# Tuning an antibody against a YlxR family protein

The target is a YlxR family protein from Candidatus Fimimonas.

Target sequence: MKNKIPQRMCVSCRNMFPKNQLVRLVATESGVKVDGTGKMSGRGVYLCKNRQCIQRAAKNKGFERAHGFAVTEQLQQELEKLIEK

Starting antibody Fv, with heavy (HC) and light (LC) chains each numbered sequentially: VH: EVQLQESGPSLVKPSQTLSLTCSVTGDSVTRRGWSWIRKFPGNKLEYMGYINPRGTTLYHPSLKSRISITRDTSKNQHYLQLSSVTTEDTATYYCANTFNFYWGEGTLVTVSA VL: DIVLTQSPATLSVTPGDSVSLSCRASQSVLKLLHWYQQKSHESPRLLIKYASELESGIPSRFSGSGSGTDFTLSINSVETEDFGMYFCQQDLDDLFTFGGGTKLEIK

Backbone model:
Amino acid sequence: MKNKIPQRMCVSCRNMFPKNQLVRLVATESGVKVDGTGKMSGRGVYLCKNRQCIQRAAKNKGFERAHGFAVTEQLQQELEKLIEK
Amino acid sequence: EVQLQESGPSLVKPSQTLSLTCSVTGDSVTRRGWSWIRKFPGNKLEYMGYINPRGTTLYHPSLKSRISITRDTSKNQHYLQLSSVTTEDTATYYCANTFNFYWGEGTLVTVSA
Amino acid sequence: DIVLTQSPATLSVTPGDSVSLSCRASQSVLKLLHWYQQKSHESPRLLIKYASELESGIPSRFSGSGSGTDFTLSINSVETEDFGMYFCQQDLDDLFTFGGGTKLEIK
Repeated sequence: MKNKIPQRMCVSCRNMFPKNQLVRLVATESGVKVDGTGKMSGRGVYLCKNRQCIQRAAKNKGFERAHGFAVTEQLQQELEKLIEK
Repeated sequence: EVQLQESGPSLVKPSQTLSLTCSVTGDSVTRRGWSWIRKFPGNKLEYMGYINPRGTTLYHPSLKSRISITRDTSKNQHYLQLSSVTTEDTATYYCANTFNFYWGEGTLVTVSA
Repeated sequence: DIVLTQSPATLSVTPGDSVSLSCRASQSVLKLLHWYQQKSHESPRLLIKYASELESGIPSRFSGSGSGTDFTLSINSVETEDFGMYFCQQDLDDLFTFGGGTKLEIK
């Protein structure tokens, strides 16, 4: 029996990881949200739960054009709280 | 342990297409992004572009009309093609992963009549 | 494009000297700056990632510091094997760029 977790690409470092190692972001009408359950409707992107990937996503020129949303200062702060203790 | 090895001709004539192969061992070509970098005489390094795990490419703007980066998942290889070369394309060519933490050994390509 | 300016272009030292190499970015790259060593006819070798993280297997005489726009690679007590080229590289922007390099050579 195969217990493999689906693989997703981190949009910041562009490597494939098991989905459970990543945080999902979903564009909604009220802004971009962290999808803690993995069940939110809409197109999502995935990021590694580390400072470098989050900071790159927040500051990369052209990120919004590539993915259709921005990692605002508020979202960045929320994401950084998810970094392992 | 990821290892990268460039192969291809060491001499290319002006106006021809430079074609290089990067063979990847120790990882799947679809698990990471892969890039090409070149070092000119005089030690200038230029990032040429990449291909990501989903097959999407990004190229240096100055090369965009001449460059193609592709891959073959069955052979675990990725490729560089640079068309219409001139003597100014003489360089050592390296393949690497997207963030350049793993580099191949490099291969010198001379463009000369 | 994010321009990385390395100085000095050439640094001539005697083994045992301690040295510092500078990399300055045209705009903030946070700590997304990496240092490589390249000896003649070899591929680049990663020394420091993310401004200050020493790569596994690199001697502790190498260290990195800085953030934003000003970065330093330090070599405490240069050994004969350390001579060669040193490059900085940023990966904040999708168009990665390299510094022009510093040549460390024997005096």

Every structure and every effect on binding described here is a computer prediction, not a measurement.

## Trial 1

Making HC F99->W and LC D93->S together seems to diminish predicted affinity. In CDR-H3, HC F99 rests against target C13 and R56. The larger tryptophan keeps C13 but trades R56 for R14, and HC N100 gains a hydrogen bond to target N15. In CDR-L3, LC D93 only grazes target N60 and K61, and serine grazes just N60. Either swap could be responsible, so the starting design remains the running best.

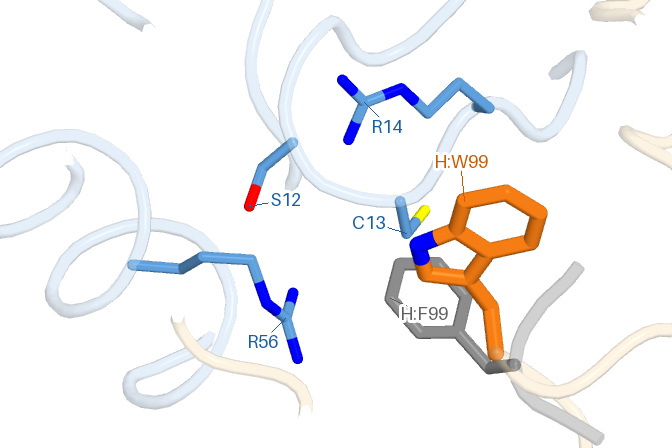
HC F99->W beside target C13, R14 and R56, with the old side chain in gray, the new one in orange and target residues in blue. In every panel, a dashed line is a polar contact in that particular model; a bond that most other predictions lack is treated as absent in the text.

## Trial 2

Looking at HC N52->F with LC L92->E, the predicted binding verdict is strongly unfavorable. No reliable bound structure emerges, so only the old contacts offer clues. HC N52, in CDR-H2, sits against target M9 and R14, where a phenyl ring may be too bulky. LC L92 lies along target R56 and K59, and its backbone hydrogen-bonds to N60. Glutamate might look suited to those basic neighbors, but their long hydrocarbon stems also make a good surface for leucine. Both swaps are dropped.

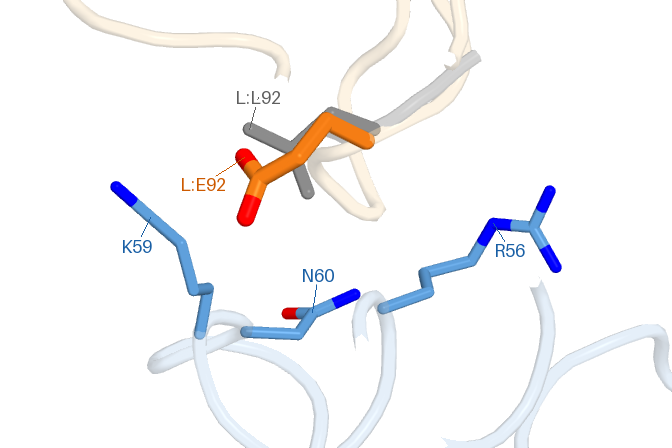
LC L92->E with target R56, K59 and N60.

## Trial 3

With HC G33->A, the modelled binder holds the target about as firmly as before. This CDR-H1 glycine makes a backbone-to-backbone hydrogen bond with target R14. Alanine loses that bond but leans on R14, as HC F99 now does too. The gains and the loss may cancel, and the running best keeps its glycine.

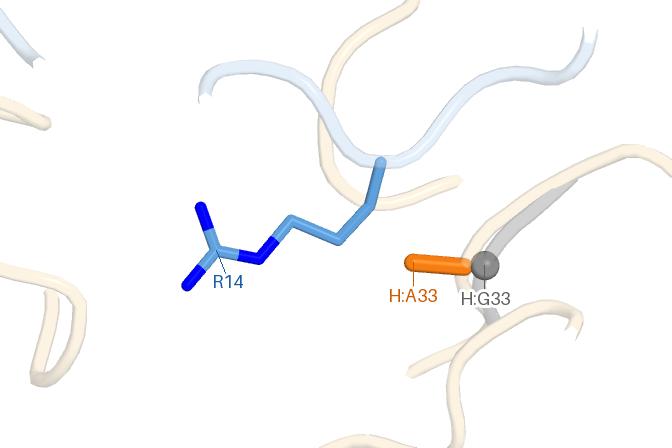
HC G33->A next to target R14.

## Trial 4

Once LC L32->Y and LC L92->E are made, the binder is expected to grip the target far more loosely than the running best does. Again there is no trustworthy complex to inspect. LC L32, in CDR-L1, normally touches target Q52 and R56, so this pair replaces the leucines around R56 with a bulky ring and a charge. Suspicion falls on LC L92->E, shared with trial 2, though neither trial isolates it. Both leucines stay.

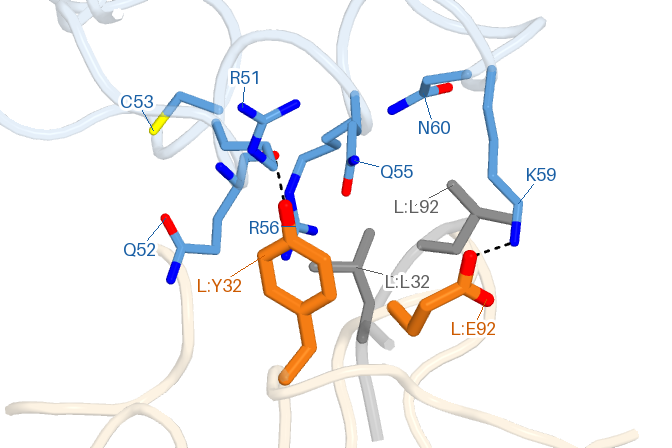
LC L32->Y and LC L92->E with target residues including Q52, R56, K59 and N60.

## Trial 5

LC Y50->F appears to lower predicted affinity. The swap removes just a hydroxyl from a CDR-L2 side chain, and the ring still sits against target Q52. Elsewhere, LC L92 loses touch with target R56. The tyrosine shows no hydrogen bond to the target, so the contacts don't fully explain why its hydroxyl matters. It stays in the running best.

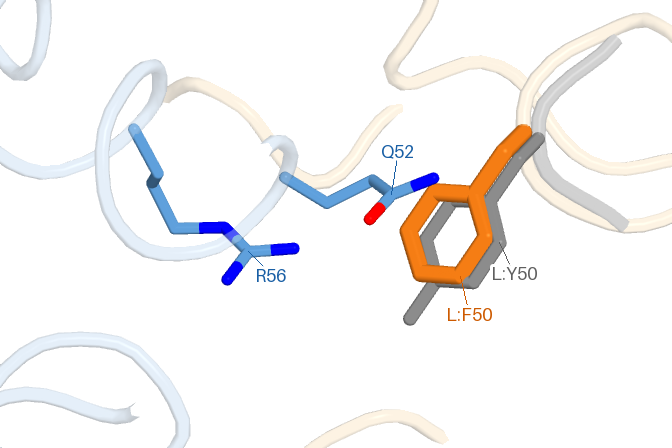
LC Y50->F near target Q52 and R56.

## Trial 6

For HC F99->M with LC D91->S, the predicted binding verdict is neutral. Methionine finds no lasting contact where phenylalanine met target C13 and R56. In CDR-L3, serine gives up the salt bridge from LC D91 to target R56 but keeps the backbone hydrogen bond to it. LC L92 also slips off R56. Losing this much at no clear cost suggests that neither the ring nor the salt bridge is essential. The running best is unchanged.

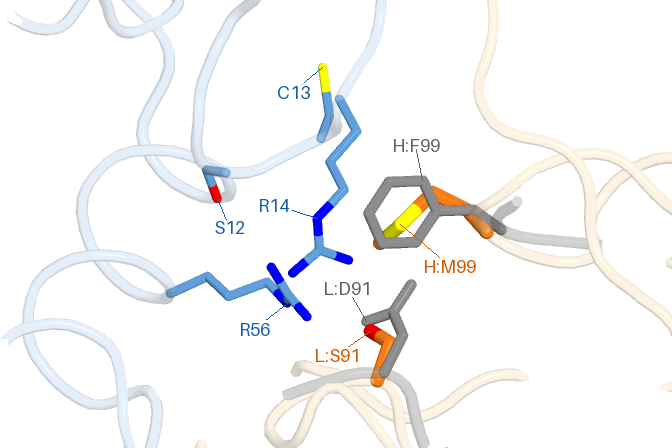
HC F99->M and LC D91->S around target C13, R14 and R56.

## Trial 7

With LC Y50->V, the binder is predicted to hold the target much less firmly. No convincing bound arrangement is found. Valine is short and branches close to the backbone, so it may fail to cover target Q52 as the tyrosine ring does. The loss is larger than with phenylalanine, and tyrosine stays.

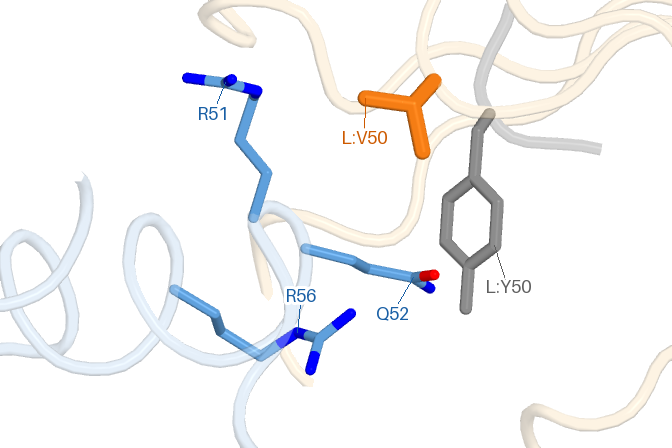
LC Y50->V with target R51, Q52 and R56.

## Trial 8

Once HC R54->Y is made, the binder is expected to grip the target more tightly than the running best does. The CDR-H2 arginine simply lies against target M9. Tyrosine keeps that contact, reaches M16 and hydrogen-bonds to the backbone of M9. Aromatic rings pair well with methionine, and removing a positive charge may also help against such a basic target. This design becomes the running best.

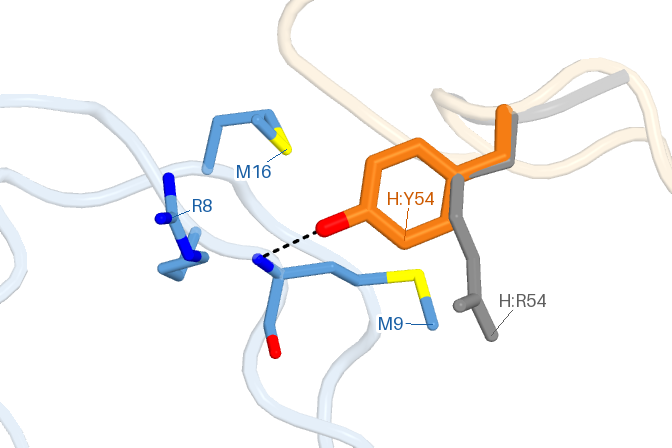
HC R54->Y beside target R8, M9 and M16.

## Trial 9

Combining HC Y54->L with LC Y50->K seems to diminish predicted affinity sharply. Leucine still touches target M9 but loses M16 and the hydrogen bond to M9's backbone. Lysine stays against target Q52 and even adds a hydrogen bond to it, while HC G33 loses its backbone bond to target R14. Earlier swaps at LC Y50 were costly on their own, so the leucine cannot simply be blamed. Neither swap is kept.

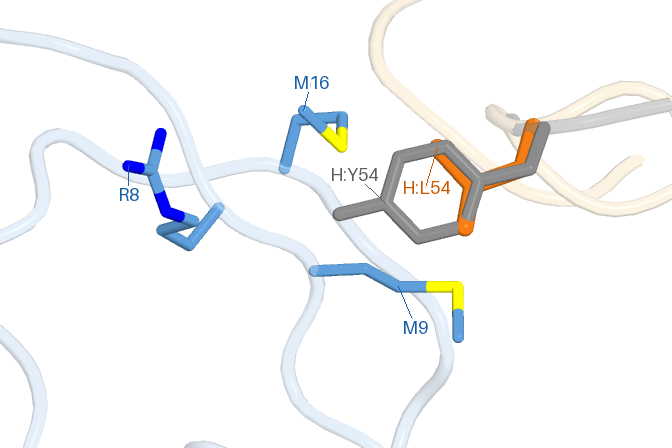
HC Y54->L beside target R8, M9 and M16.

## Trial 10

Looking at LC L92->W, the computed binding verdict is heavily unfavorable. Tryptophan keeps the backbone bond to target N60, adds a hydrogen bond to the backbone of K59 and touches K61, but it gives up leucine's packing along R56 and K59.

The changes spread. HC F99 picks up target R14 and LC D93 forms a salt bridge with target R65, while LC L32 leaves target Q52 and LC D94 loses its hydrogen bond to target N60. The big ring probably pushes the partners into a poorer fit that the new contacts cannot repay. Leucine stays.

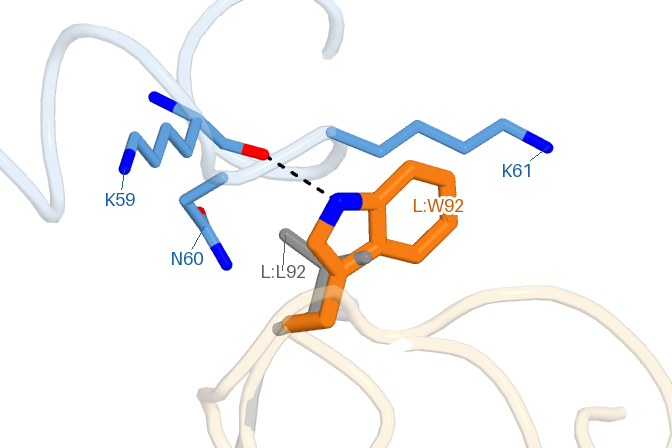
LC L92->W with target K59, N60 and K61, showing the old binder laid onto the new pose.

## Trial 11

With HC R32->N and LC D91->E, the modelled binder holds the target less firmly. In CDR-H1, HC R32 only brushes target R14 and N15, whereas asparagine settles against N15. Glutamate keeps the backbone bond to target R56 but loses the salt bridge, despite carrying the same charge as aspartate. That bridge was also lost in trial 6 without a net penalty, so it is an uncertain explanation. Both swaps are dropped.

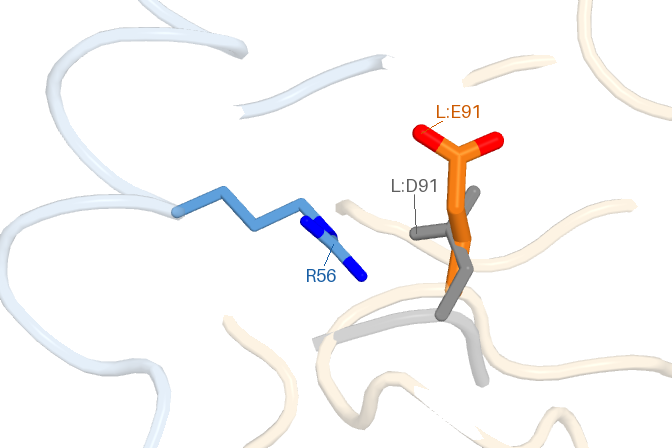
LC D91->E next to target R56.

## Trial 12

Once HC R32->Y and LC Y50->I are made, the predicted grip is looser than that of the running best. The new tyrosine rests on target N15, which also gains a hydrogen bond from the HC G33 backbone and a contact with HC P53. Isoleucine still meets target Q52, and LC D91 now hydrogen-bonds to Q52, although LC L30 loses target Q55. These added contacts bring no advantage. The result fits a preference for tyrosine at LC 50 without isolating it, and the running best stands.

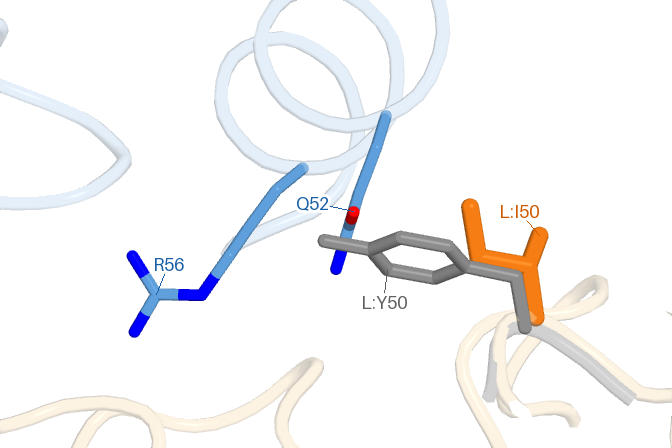
LC Y50->I near target Q52 and R56.

## Trial 13

HC R32->W together with HC Y54->L appears to cut predicted affinity severely. The prediction gives no dependable complex. Tryptophan puts a large, rigid ring near target R14 and N15, while leucine lacks the ring and hydroxyl that HC Y54 presents to target M9 and M16. Either could be at fault, and neither is carried forward.

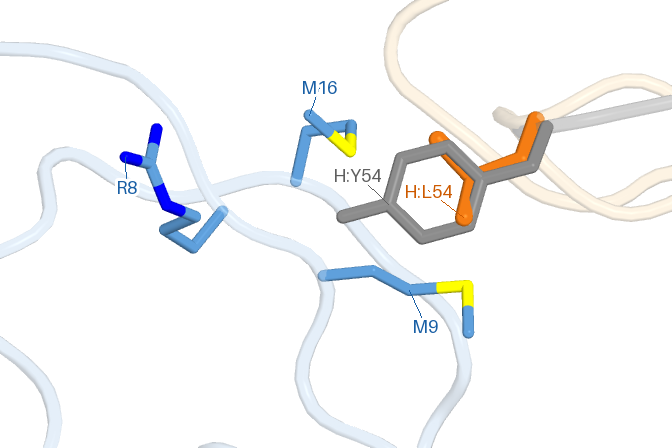
HC Y54->L with target R8, M9 and M16.

## Trial 14

For HC G33->A with HC F99->S, the predicted binding verdict is favorable. This time alanine both leans on target R14 and keeps the backbone bond to it. Serine gives up phenylalanine's contacts with target S12 and R56, stays against C13 and adds a hydrogen bond to C13's backbone. HC R32 and HC N100 both gain hydrogen bonds to target N15.

Shrinking HC 99 may let the heavy-chain loops settle into better hydrogen-bonding positions. Alanine alone was neutral in an earlier design, but serine is never tried alone, so the credit belongs to the pair. Both enter the running best.

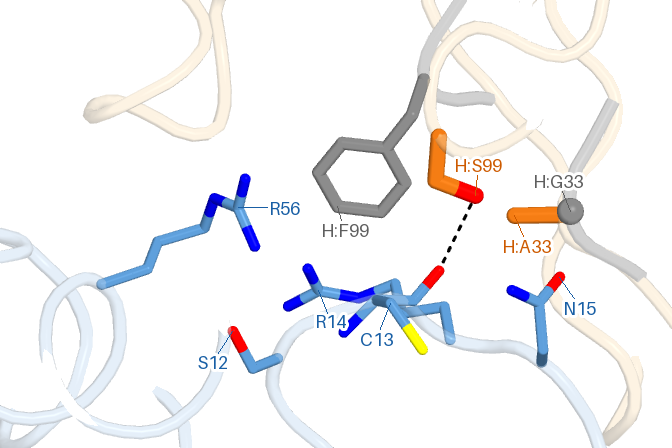
HC F99->S and HC G33->A around target C13, R14, N15 and R56.

## Trial 15

With LC L30->V and LC F96->V, the binder is predicted to hold the target more firmly. In CDR-L1, leucine touches target Q55 and K59, while the shorter valine keeps only K59. LC 96, in CDR-L3, has no lasting target contact before or after. Meanwhile, LC L92 regains its contact with target R56. The smaller side chains may help the light-chain loops seat themselves, though the contacts say little about which swap matters. Both join the running best.

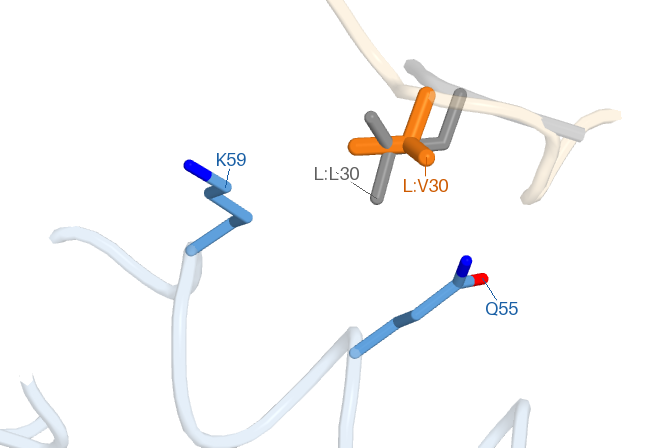
LC L30->V beside target Q55 and K59.

## Trial 16

Once HC Y54->E and HC S99->M are made, the binder is expected to grip the target about as tightly as the running best does. Glutamate only skims target M9, losing the hydrogen bond and the contact with M16. Methionine trades serine's bond to the target C13 backbone for packing against C13 and R56. LC Q27 also loses a hydrogen bond to target K61.

Attraction between glutamate and the basic target, or methionine's packing, may offset these losses. Tyrosine and serine are evidently not the only workable combination, but both stay.

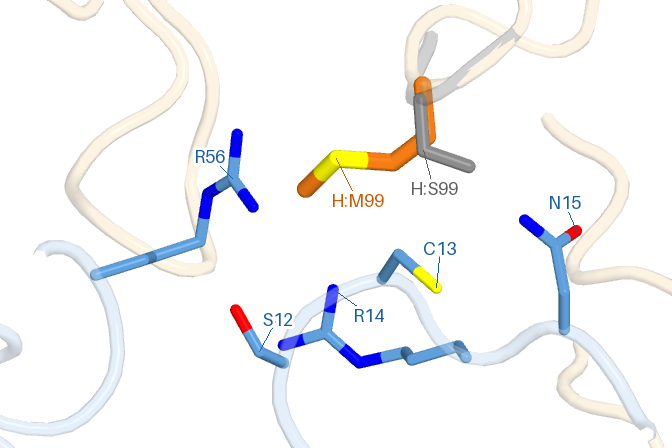
HC S99->M among target C13, R14, N15 and R56.

## Trial 17

HC R32->M with LC D91->S seems to leave predicted affinity intact. Methionine lies against target N15 where arginine made a hydrogen bond, and HC A33 loses its backbone bond to target R14. Serine again keeps the backbone bond to target R56 without the salt bridge, reinforcing the idea that this charge pair is optional. The running best is unchanged.

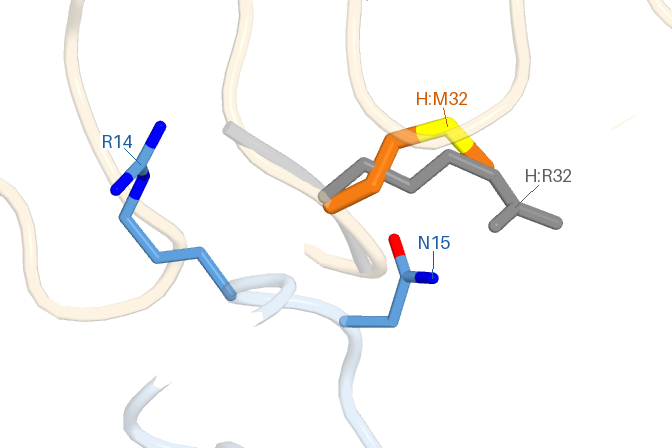
HC R32->M near target R14 and N15.

## Trial 18

Looking at HC R31->M with LC D91->E, the computed binding verdict is neutral. Methionine preserves the backbone-to-backbone bond between this CDR-H1 position and target M16, and adds packing against M16. HC R32 goes from hydrogen-bonding with target N15 to simply touching it. Glutamate again keeps only the backbone bond to target R56. Main-chain bonds can survive a change of side chain, which may explain the tolerance here. Neither swap is adopted.

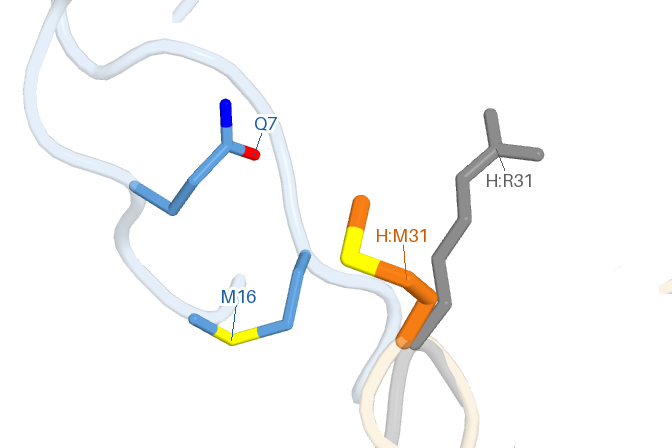
HC R31->M beside target Q7 and M16.

## The overall best design

The best design comes from trial 15 and carries HC G33->A, HC R54->Y, HC F99->S, LC L30->V and LC F96->V. It is predicted to bind far better than the starting antibody, with a confidently modelled interface.

Final sequence: VH: EVQLQESGPSLVKPSQTLSLTCSVTGDSVTRRAWSWIRKFPGNKLEYMGYINPYGTTLYHPSLKSRISITRDTSKNQHYLQLSSVTTEDTATYYCANTSNFYWGEGTLVTVSA VL: DIVLTQSPATLSVTPGDSVSLSCRASQSVVKLLHWYQQKSHESPRLLIKYASELESGIPSRFSGSGSGTDFTLSINSVETEDFGMYFCQQDLDDLVTFGGGTKLEIK

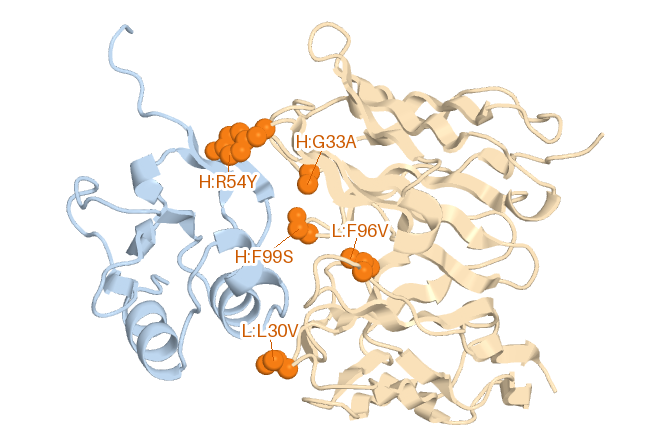
The whole final complex, with the target in pale blue, the binder in pale orange and side chains that differ from the start as orange spheres.

## What this target wants from a binder

On the heavy-chain side, the predictions favor close hydrogen bonding along target M9 and C13 through M16. HC 31 and HC 33 pair backbone to backbone with target M16 and R14, while HC R32 and HC N100 bond to target N15. HC Y50, N52 and P53 supply packing around target M9 and R14. Small residues, alanine at HC 33 and serine at HC 99, do well together. Tyrosine at HC 54 improves on arginine, probably by covering both target methionines, although glutamate is tolerated alongside methionine at HC 99.

On the light-chain side, the predictions favor tyrosine at LC 50 against target Q52, and moderately sized hydrophobic residues along target R56 and K59: leucines at LC 32 and LC 92, and valine at LC 30, introduced together with valine at LC 96. LC D94 pairs with target R14 and bonds to N60, but is never varied. At LC 91, the backbone bond to target R56 persists with every side chain tried, while the salt bridge looks dispensable.

The clearest things to avoid are replacing LC Y50 and putting tryptophan at LC 92. Glutamate at LC 92, leucine at HC 54, and aromatic rings at HC 32, HC 52 or LC 32 also appear only in designs with weaker predicted binding, as does tryptophan at HC 99, though always alongside another swap. Overall, the predictions favor side chains that fit the existing pose over bulkier ones, even when the extra bulk makes new contacts.